Engineer: The site on this rhodanese domain-containing protein from Ornithorhynchus anatinus is mostly helical, with oily and aromatic side chains lying beside polar and charged ones. How does a minibinder cover the first kind while satisfying the second?

Target: MAKLFLQVMGHLDMSDTTATSDLIRTWIGQTFPDVEPLATEVLQTWMEVKPGELIILDTRSAAEFDVSHLPGAIRVDPDRKDLSELLQQHLSPEGNDAAGRVPREEIVCYCTVGYRSSSVARALSAGRPSGARRVYNVDGGLVKWASESRRMEDSQGRATQFIHPGNAVWARAVRPELRAWM

Starting binder: SKYTEDELDEKFDKFLKRFFKVADKKGLSEQEKGVRGLRVKQFIEDNGPEEGFYEFFVDVAEGDSEDDIDKVVDIAASPNPKEELLALLKEKQ

Folding the sequences together gives this model.
Amino acid sequence: MAKLFLQVMGHLDMSDTTATSDLIRTWIGQTFPDVEPLATEVLQTWMEVKPGELIILDTRSAAEFDVSHLPGAIRVDPDRKDLSELLQQHLSPEGNDAAGRVPREEIVCYCTVGYRSSSVARALSAGRPSGARRVYNVDGGLVKWASESRRMEDSQGRATQFIHPGNAVWARAVRPELRAWM
Amino acid sequence: SKYTEDELDEKFDKFLKRFFKVADKKGLSEQEKGVRGLRVKQFIEDNGPEEGFYEFFVDVAEGDSEDDIDKVVDIAASPNPKEELLALLKEKQ
Repeated sequence: MAKLFLQVMGHLDMSDTTATSDLIRTWIGQTFPDVEPLATEVLQTWMEVKPGELIILDTRSAAEFDVSHLPGAIRVDPDRKDLSELLQQHLSPEGNDAAGRVPREEIVCYCTVGYRSSSVARALSAGRPSGARRVYNVDGGLVKWASESRRMEDSQGRATQFIHPGNAVWARAVRPELRAWM
Repeated sequence: SKYTEDELDEKFDKFLKRFFKVADKKGLSEQEKGVRGLRVKQFIEDNGPEEGFYEFFVDVAEGDSEDDIDKVVDIAASPNPKEELLALLKEKQ
């Protein structure tokens, strides 16, 4: 991913971090048209009004997560083969609810820019029946979230404004004052 | 593939130079160029070894005509670029 981005972006003017972030967001949306985007504003509202109905998946590395993450996020490796089993530990019963209860939880995936998390959201959505739990990718990823000064926590649960940029390539989409490598 | 990774990198950079030159002639914005460039490069990396696309894009990069580049620029915006690129590949064989 990083080499692909560097090679392509080397032919473009990437000096504007907002324009860079918007380009990446647009590319991801076109690459994953089957994945439902979730606006950062909507996610923030949901976290304020229905936090118990959200399963927030951080699809980044532990090092990235430790710098900062969304409050209450569960870190998962995007290549994990047992992701459906892991989620069952956090979900209300689905489909076989004897009381006829519909699933309440929204599954929200994010990563730095939205690529890894869109891949995970696509995989989680595959083969699921109509009316099953909805799966989203955060539009613009943690980059957009951080650029909007929205709440994040470090590994000790303290508020932070910083994000791990992932690599030198994605760092071009992150304002310098928001970057932390550790 | 008959190319080393370094040879493919050089050839793909040559392809991208031509790709963006044609995109400029078509009046695409920096954002449109970037999105299409990322889509094409990702496609090449995902499909290159199995379907002859490395050789196809090397031939397009080193060819005399911008016609194939022009088609690829348009296809990069397509909702289903794989089928269109496969058709272009078969036409060139």

Analyst: Structures here are computed, not measured, as is every verdict on whether binding rises, falls or holds. The binder starts with its first helix along target K3, Q7 and H11. Its second helix meets target L4, F5, V8, M9, L23 and W27.

Engineer: Do the binder edits D13E and A77N raise binding?

Analyst: They do, in the prediction, and the pair becomes the running best. E13, in the first helix, retains aspartate's hydrogen bond to target H11 with a longer side chain. N77, in the fourth helix, grazes target Q30, where alanine had no steady contact. These small differences don't reveal which edit matters.

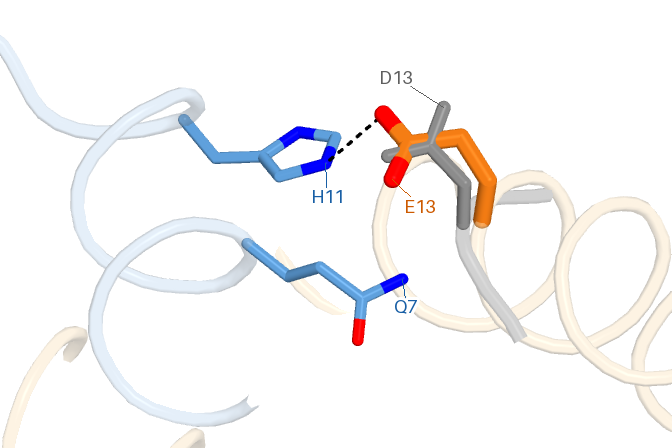
D13E near target Q7 and H11, with the old side chain gray, the new one orange and target residues blue. Only one of the repeated predictions is pictured each time, with dashes for its possible hydrogen bonds; a bond that most other predictions lack is treated as absent in the text.

Engineer: Is binding impaired by Q31E with L38F, both in the second helix?

Analyst: Yes, predicted binding is badly impaired, so neither stays. Binder Q31 lies against target L23 and hydrogen-bonds to T26, while glutamate loses that bond and only brushes L23. At 38, phenylalanine shares leucine's contacts with target F5, V8, L23 and W27 but trades L4 for M9. Either edit could be responsible.

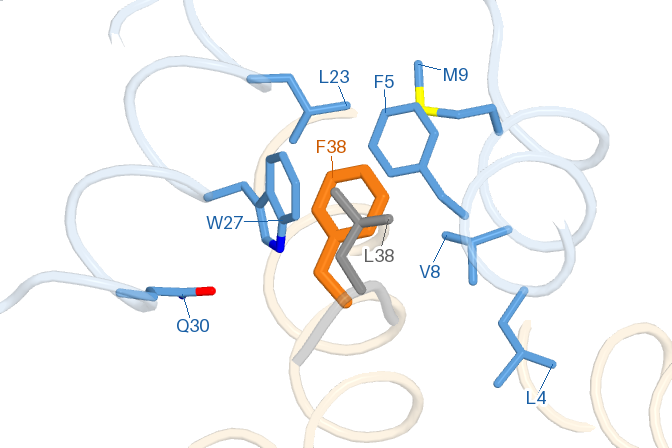
L38F among target F5, V8, M9, L23 and W27.

Engineer: How does affinity change with D9E and F20N, in the first helix?

Analyst: Predicted affinity falls sharply, and the variant cannot be placed reliably on the target. In the running best, D9 forms a salt bridge with target K3, and F20 rests against H11 and L12. Replacing that ring with a small amide plausibly removes nonpolar cover, though the longer acid may also contribute.

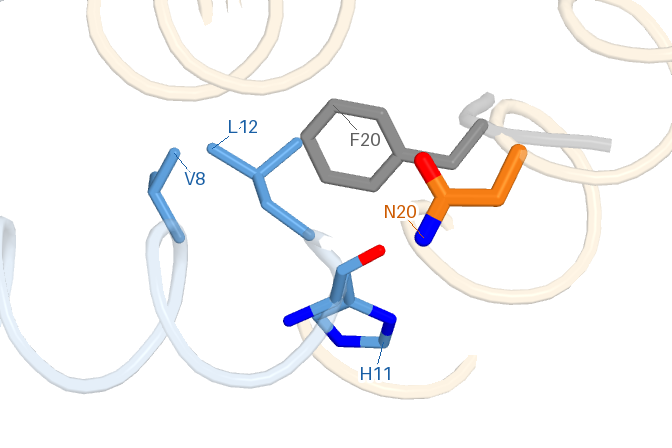
F20N near target V8, H11 and L12, with the variant laid onto the earlier design's pose.

Engineer: Do E13D and E45L raise binding?

Analyst: They don't; they are predicted to lower it, and both are dropped. Binder D13 still hydrogen-bonds to target H11, and L45, in the second helix, touches target L4 as glutamate does. Binder E30 loses contact with target D13, but other contacts appear, so the interface offers no clear explanation.

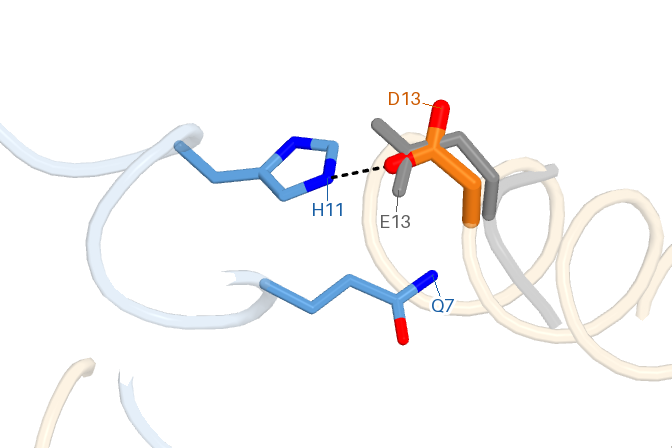
E13D beside target Q7 and H11.

Engineer: Is binding impaired by L38F alone?

Analyst: Yes, severely, according to the prediction, and leucine stays. The ring again gains target M9 and gives up L4, while binder Q31 loses its hydrogen bond to T26. The bulkier side chain may shift the helix. This edit is enough for a large loss without Q31E.

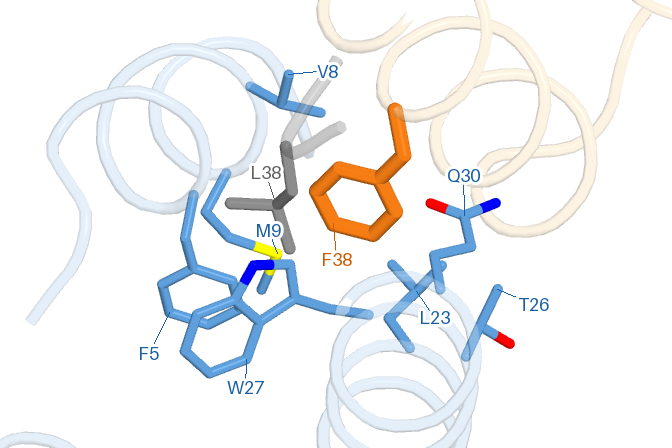
L38F with target F5, V8, M9, L23, T26 and W27.

Engineer: What happens to affinity when L16W accompanies L38F?

Analyst: Predicted affinity rises, and both enter the running best. Binder L16, in the first helix, touches target Q7 and H11. Tryptophan keeps these, reaches V8 and hydrogen-bonds to Q7, as suits a broad ring bearing an NH group. F38 sits against target F5, V8, M9 and W27. Since L38F alone is harmful, W16 appears to make the difference, though it is untested beside L38.

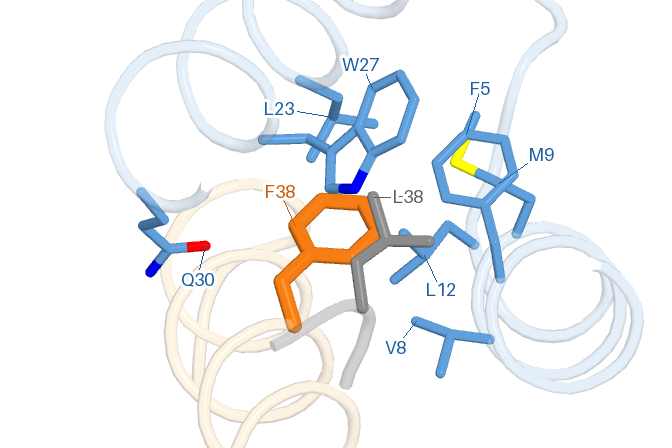
L38F amid target F5, V8, M9 and W27.

Engineer: Does K41A, in the second helix, raise binding?

Analyst: It does, by a large predicted margin, giving a new running best. Alanine touches target L4 and F5 just as lysine does. Binder V35 gains contact with target L23 and T26, and binder Q42 with F5. Removing a long, charged side chain from an oily surface probably lets the helix settle more snugly.

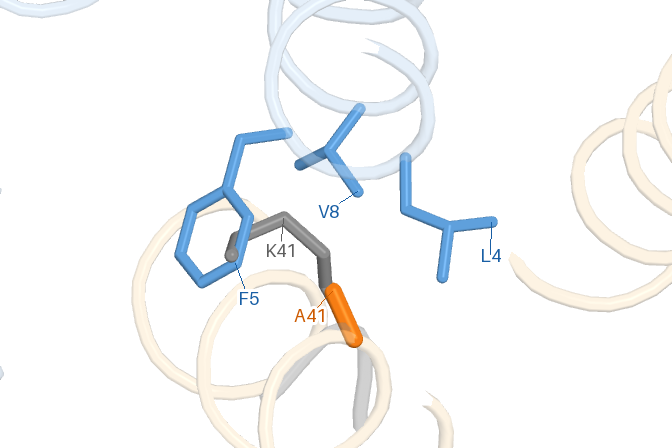
K41A by target L4, F5 and V8, with the old binder laid onto the new pose.

Engineer: Is binding impaired by F12L and K17S, in the first helix?

Analyst: No, predicted binding is preserved, and the running best stands. Binder F12 leans on target L4 and K17 on H11, whereas the smaller replacements only skim them. Binder D9 also loses a backbone hydrogen bond with Q7. These contacts seem to contribute little.

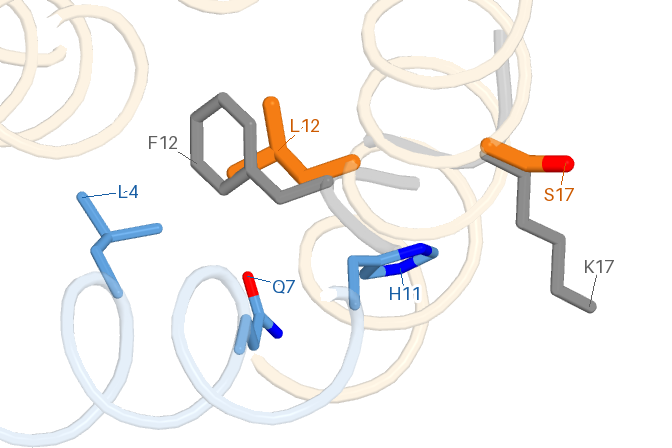
F12L and K17S near target L4, Q7 and H11.

Engineer: How does affinity respond to E13D with V35R?

Analyst: Predicted affinity drops steeply, so both are discarded. Binder V35, in the second helix, nestles against target L23, T26 and W27. Arginine keeps T26 and adds a backbone hydrogen bond with Q30, but loses L23 and W27. Binder D13 holds target H11 while losing Q7. A charge probably suits valine's nonpolar niche poorly, although the edits aren't separated.

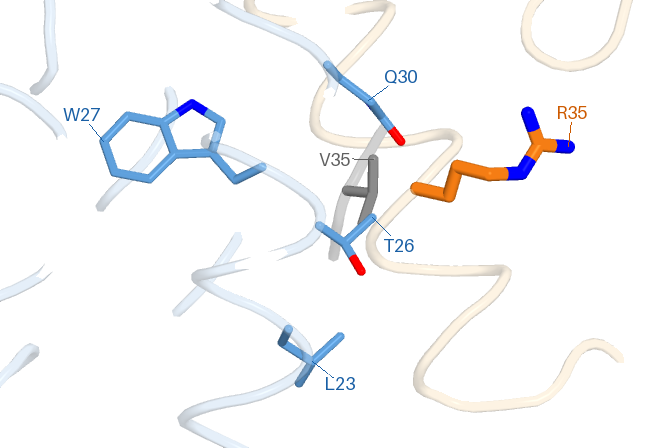
V35R with target L23, T26, W27 and Q30.

Engineer: Do E5D and E30D raise binding?

Analyst: They don't; predicted binding is flat, and neither is kept. Shortening binder E5, in the first helix, breaks its salt bridge with target K3. Binder D30, in the second, keeps the hydrogen bond to target D13's backbone but sits near that residue's like charge. Both changes appear tolerable, perhaps because binder D9 also pairs with K3.

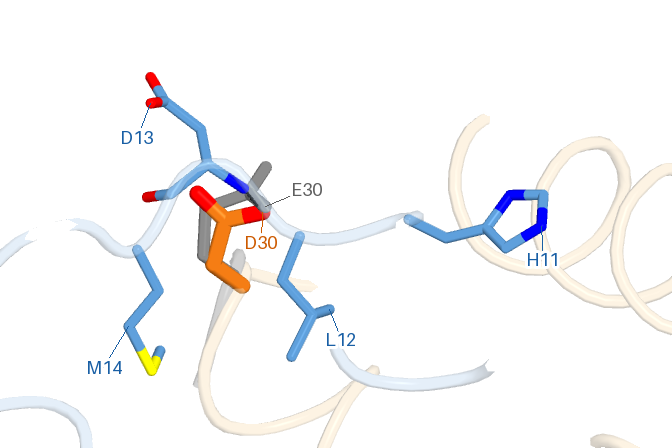
E30D beside target H11, L12, D13 and M14.

Engineer: Is binding impaired by G37W, in the second helix?

Analyst: Yes, the predicted loss is large, with no dependable placement of the binder. Glycine, lacking a side chain, just grazes target V8. There is probably no room for tryptophan there, so glycine stays.

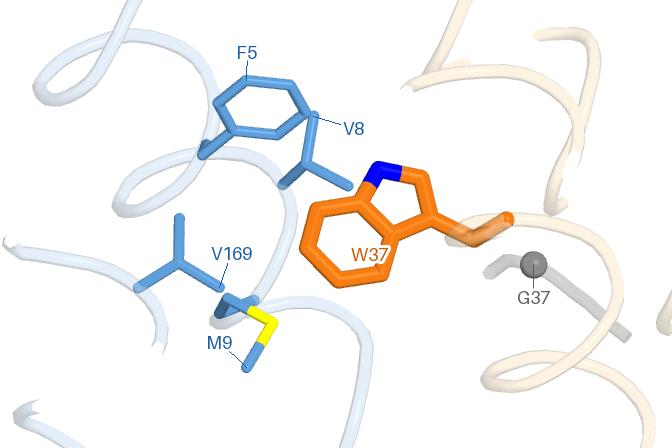
G37W near target F5, V8, M9 and V169.

Engineer: Describe the change in affinity from Q31G and R39V.

Analyst: Predicted affinity falls a long way, and the pair is dropped. Binder G31 cannot make glutamine's hydrogen bond to target T26. Binder R39, in the second helix, lies against target W27 and hydrogen-bonds to Q30, while valine makes no steady contact. Binder V35 also loses L23 and T26. Lost reach could explain this, as could glycine loosening the helix.

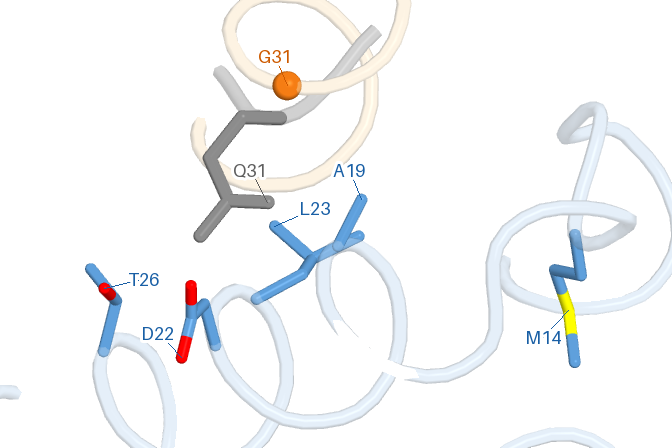
Q31G near target D22, L23 and T26.

Engineer: Do V35T and E45Q raise binding?

Analyst: They don't; they lower it greatly in the prediction, and neither stays. Threonine is valine's size but polar, and binder T35 loses the contacts with target L23, T26 and W27, making only a backbone hydrogen bond with Q30. Binder E45 touches target M1 and L4 and hydrogen-bonds to M1's backbone; glutamine merely brushes A2, L4 and F5. Either loss could matter.

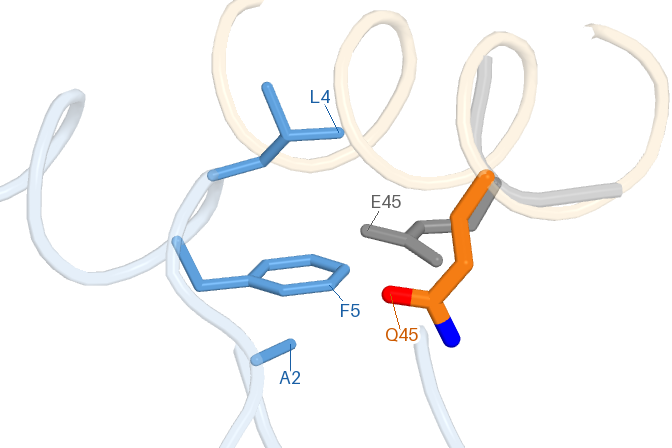
E45Q by target A2, L4 and F5, with the old binder laid onto the new pose.

Engineer: Is binding impaired by Q31L?

Analyst: No, it is predicted to hold, leaving the running best unchanged. Leucine exchanges the hydrogen bond to target T26 for nonpolar contact with L23. That bond therefore seems replaceable, at least by a helix-friendly residue that still touches the target.

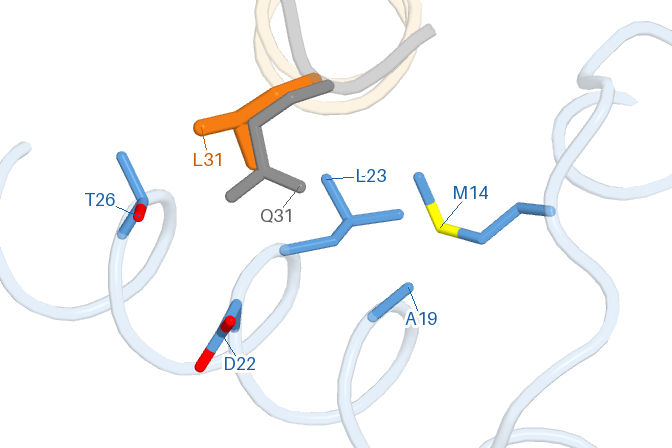
Q31L near target D22, L23 and T26.

Engineer: What do F12Q and G34L do to affinity?

Analyst: Predicted affinity falls heavily, so both are set aside. Binder Q12 keeps target L4 and adds a hydrogen bond to Q7. In the second helix, G34 skims target V8, L12 and L23, while leucine presses against L12 and L23. However, binder D9 and Q31 lose their hydrogen bonds with Q7 and T26. Leucine may wedge the helices apart, though it isn't tested alone.

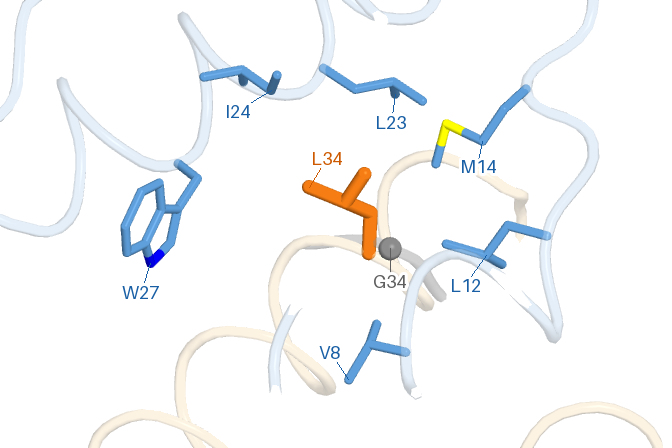
G34L among target V8, L12, L23 and W27.

Engineer: Does F20K raise binding?

Analyst: It doesn't; predicted binding is far lower, and phenylalanine stays. Binder F20 covers target V8 and H11, but lysine keeps only H11. Binder Q31 and V35 also lose their hold on target T26, and V35 on L23. Together with the F20N variant, this suggests the position needs nonpolar bulk.

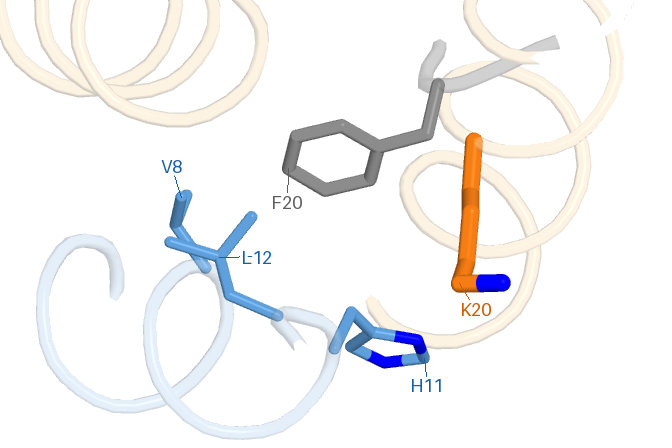
F20K near target V8, H11 and L12.

Engineer: Which design is best overall?

Analyst: The one carrying D13E, A77N, L16W, L38F and K41A. Its predicted binding is far better than the start's, and its interface is modelled with confidence.

Final binder: SKYTEDELDEKFEKFWKRFFKVADKKGLSEQEKGVRGFRVAQFIEDNGPEEGFYEFFVDVAEGDSEDDIDKVVDIANSPNPKEELLALLKEKQ

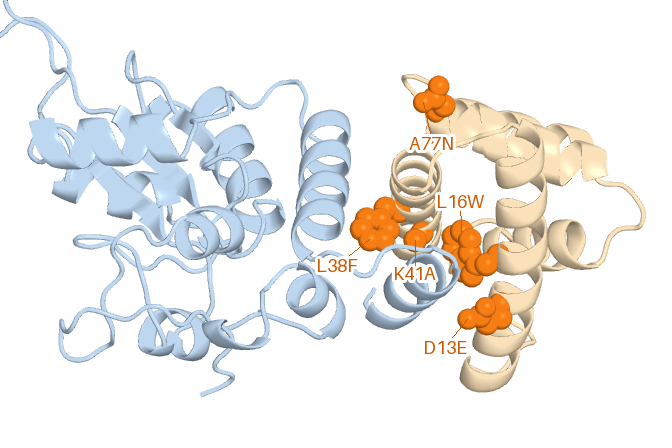
The final complex, with the target pale blue, the binder pale orange and side chains that differ from the start as orange spheres.

Engineer: What does this target want from a binder?

Analyst: The predictions favor a close nonpolar fit bordered by hydrogen bonds. Binder W16 and F20 supply rings over target V8 and H11, with W16 also bonding to Q7. F38 meets target F5, M9 and W27, but is favored only in company with W16. Position 41 does much better with alanine than lysine against target L4 and F5.

On the less certain evidence of paired edits, the predictions also favor valine at binder 35, glycine at 34, R39 reaching target W27 and Q30, and glutamate at 13 and 45. Binder 5, 12, 17, 30 and 31 tolerate some change. Avoid bulk at binder 37 and probably 34, and polar or charged side chains at 20 and probably 35.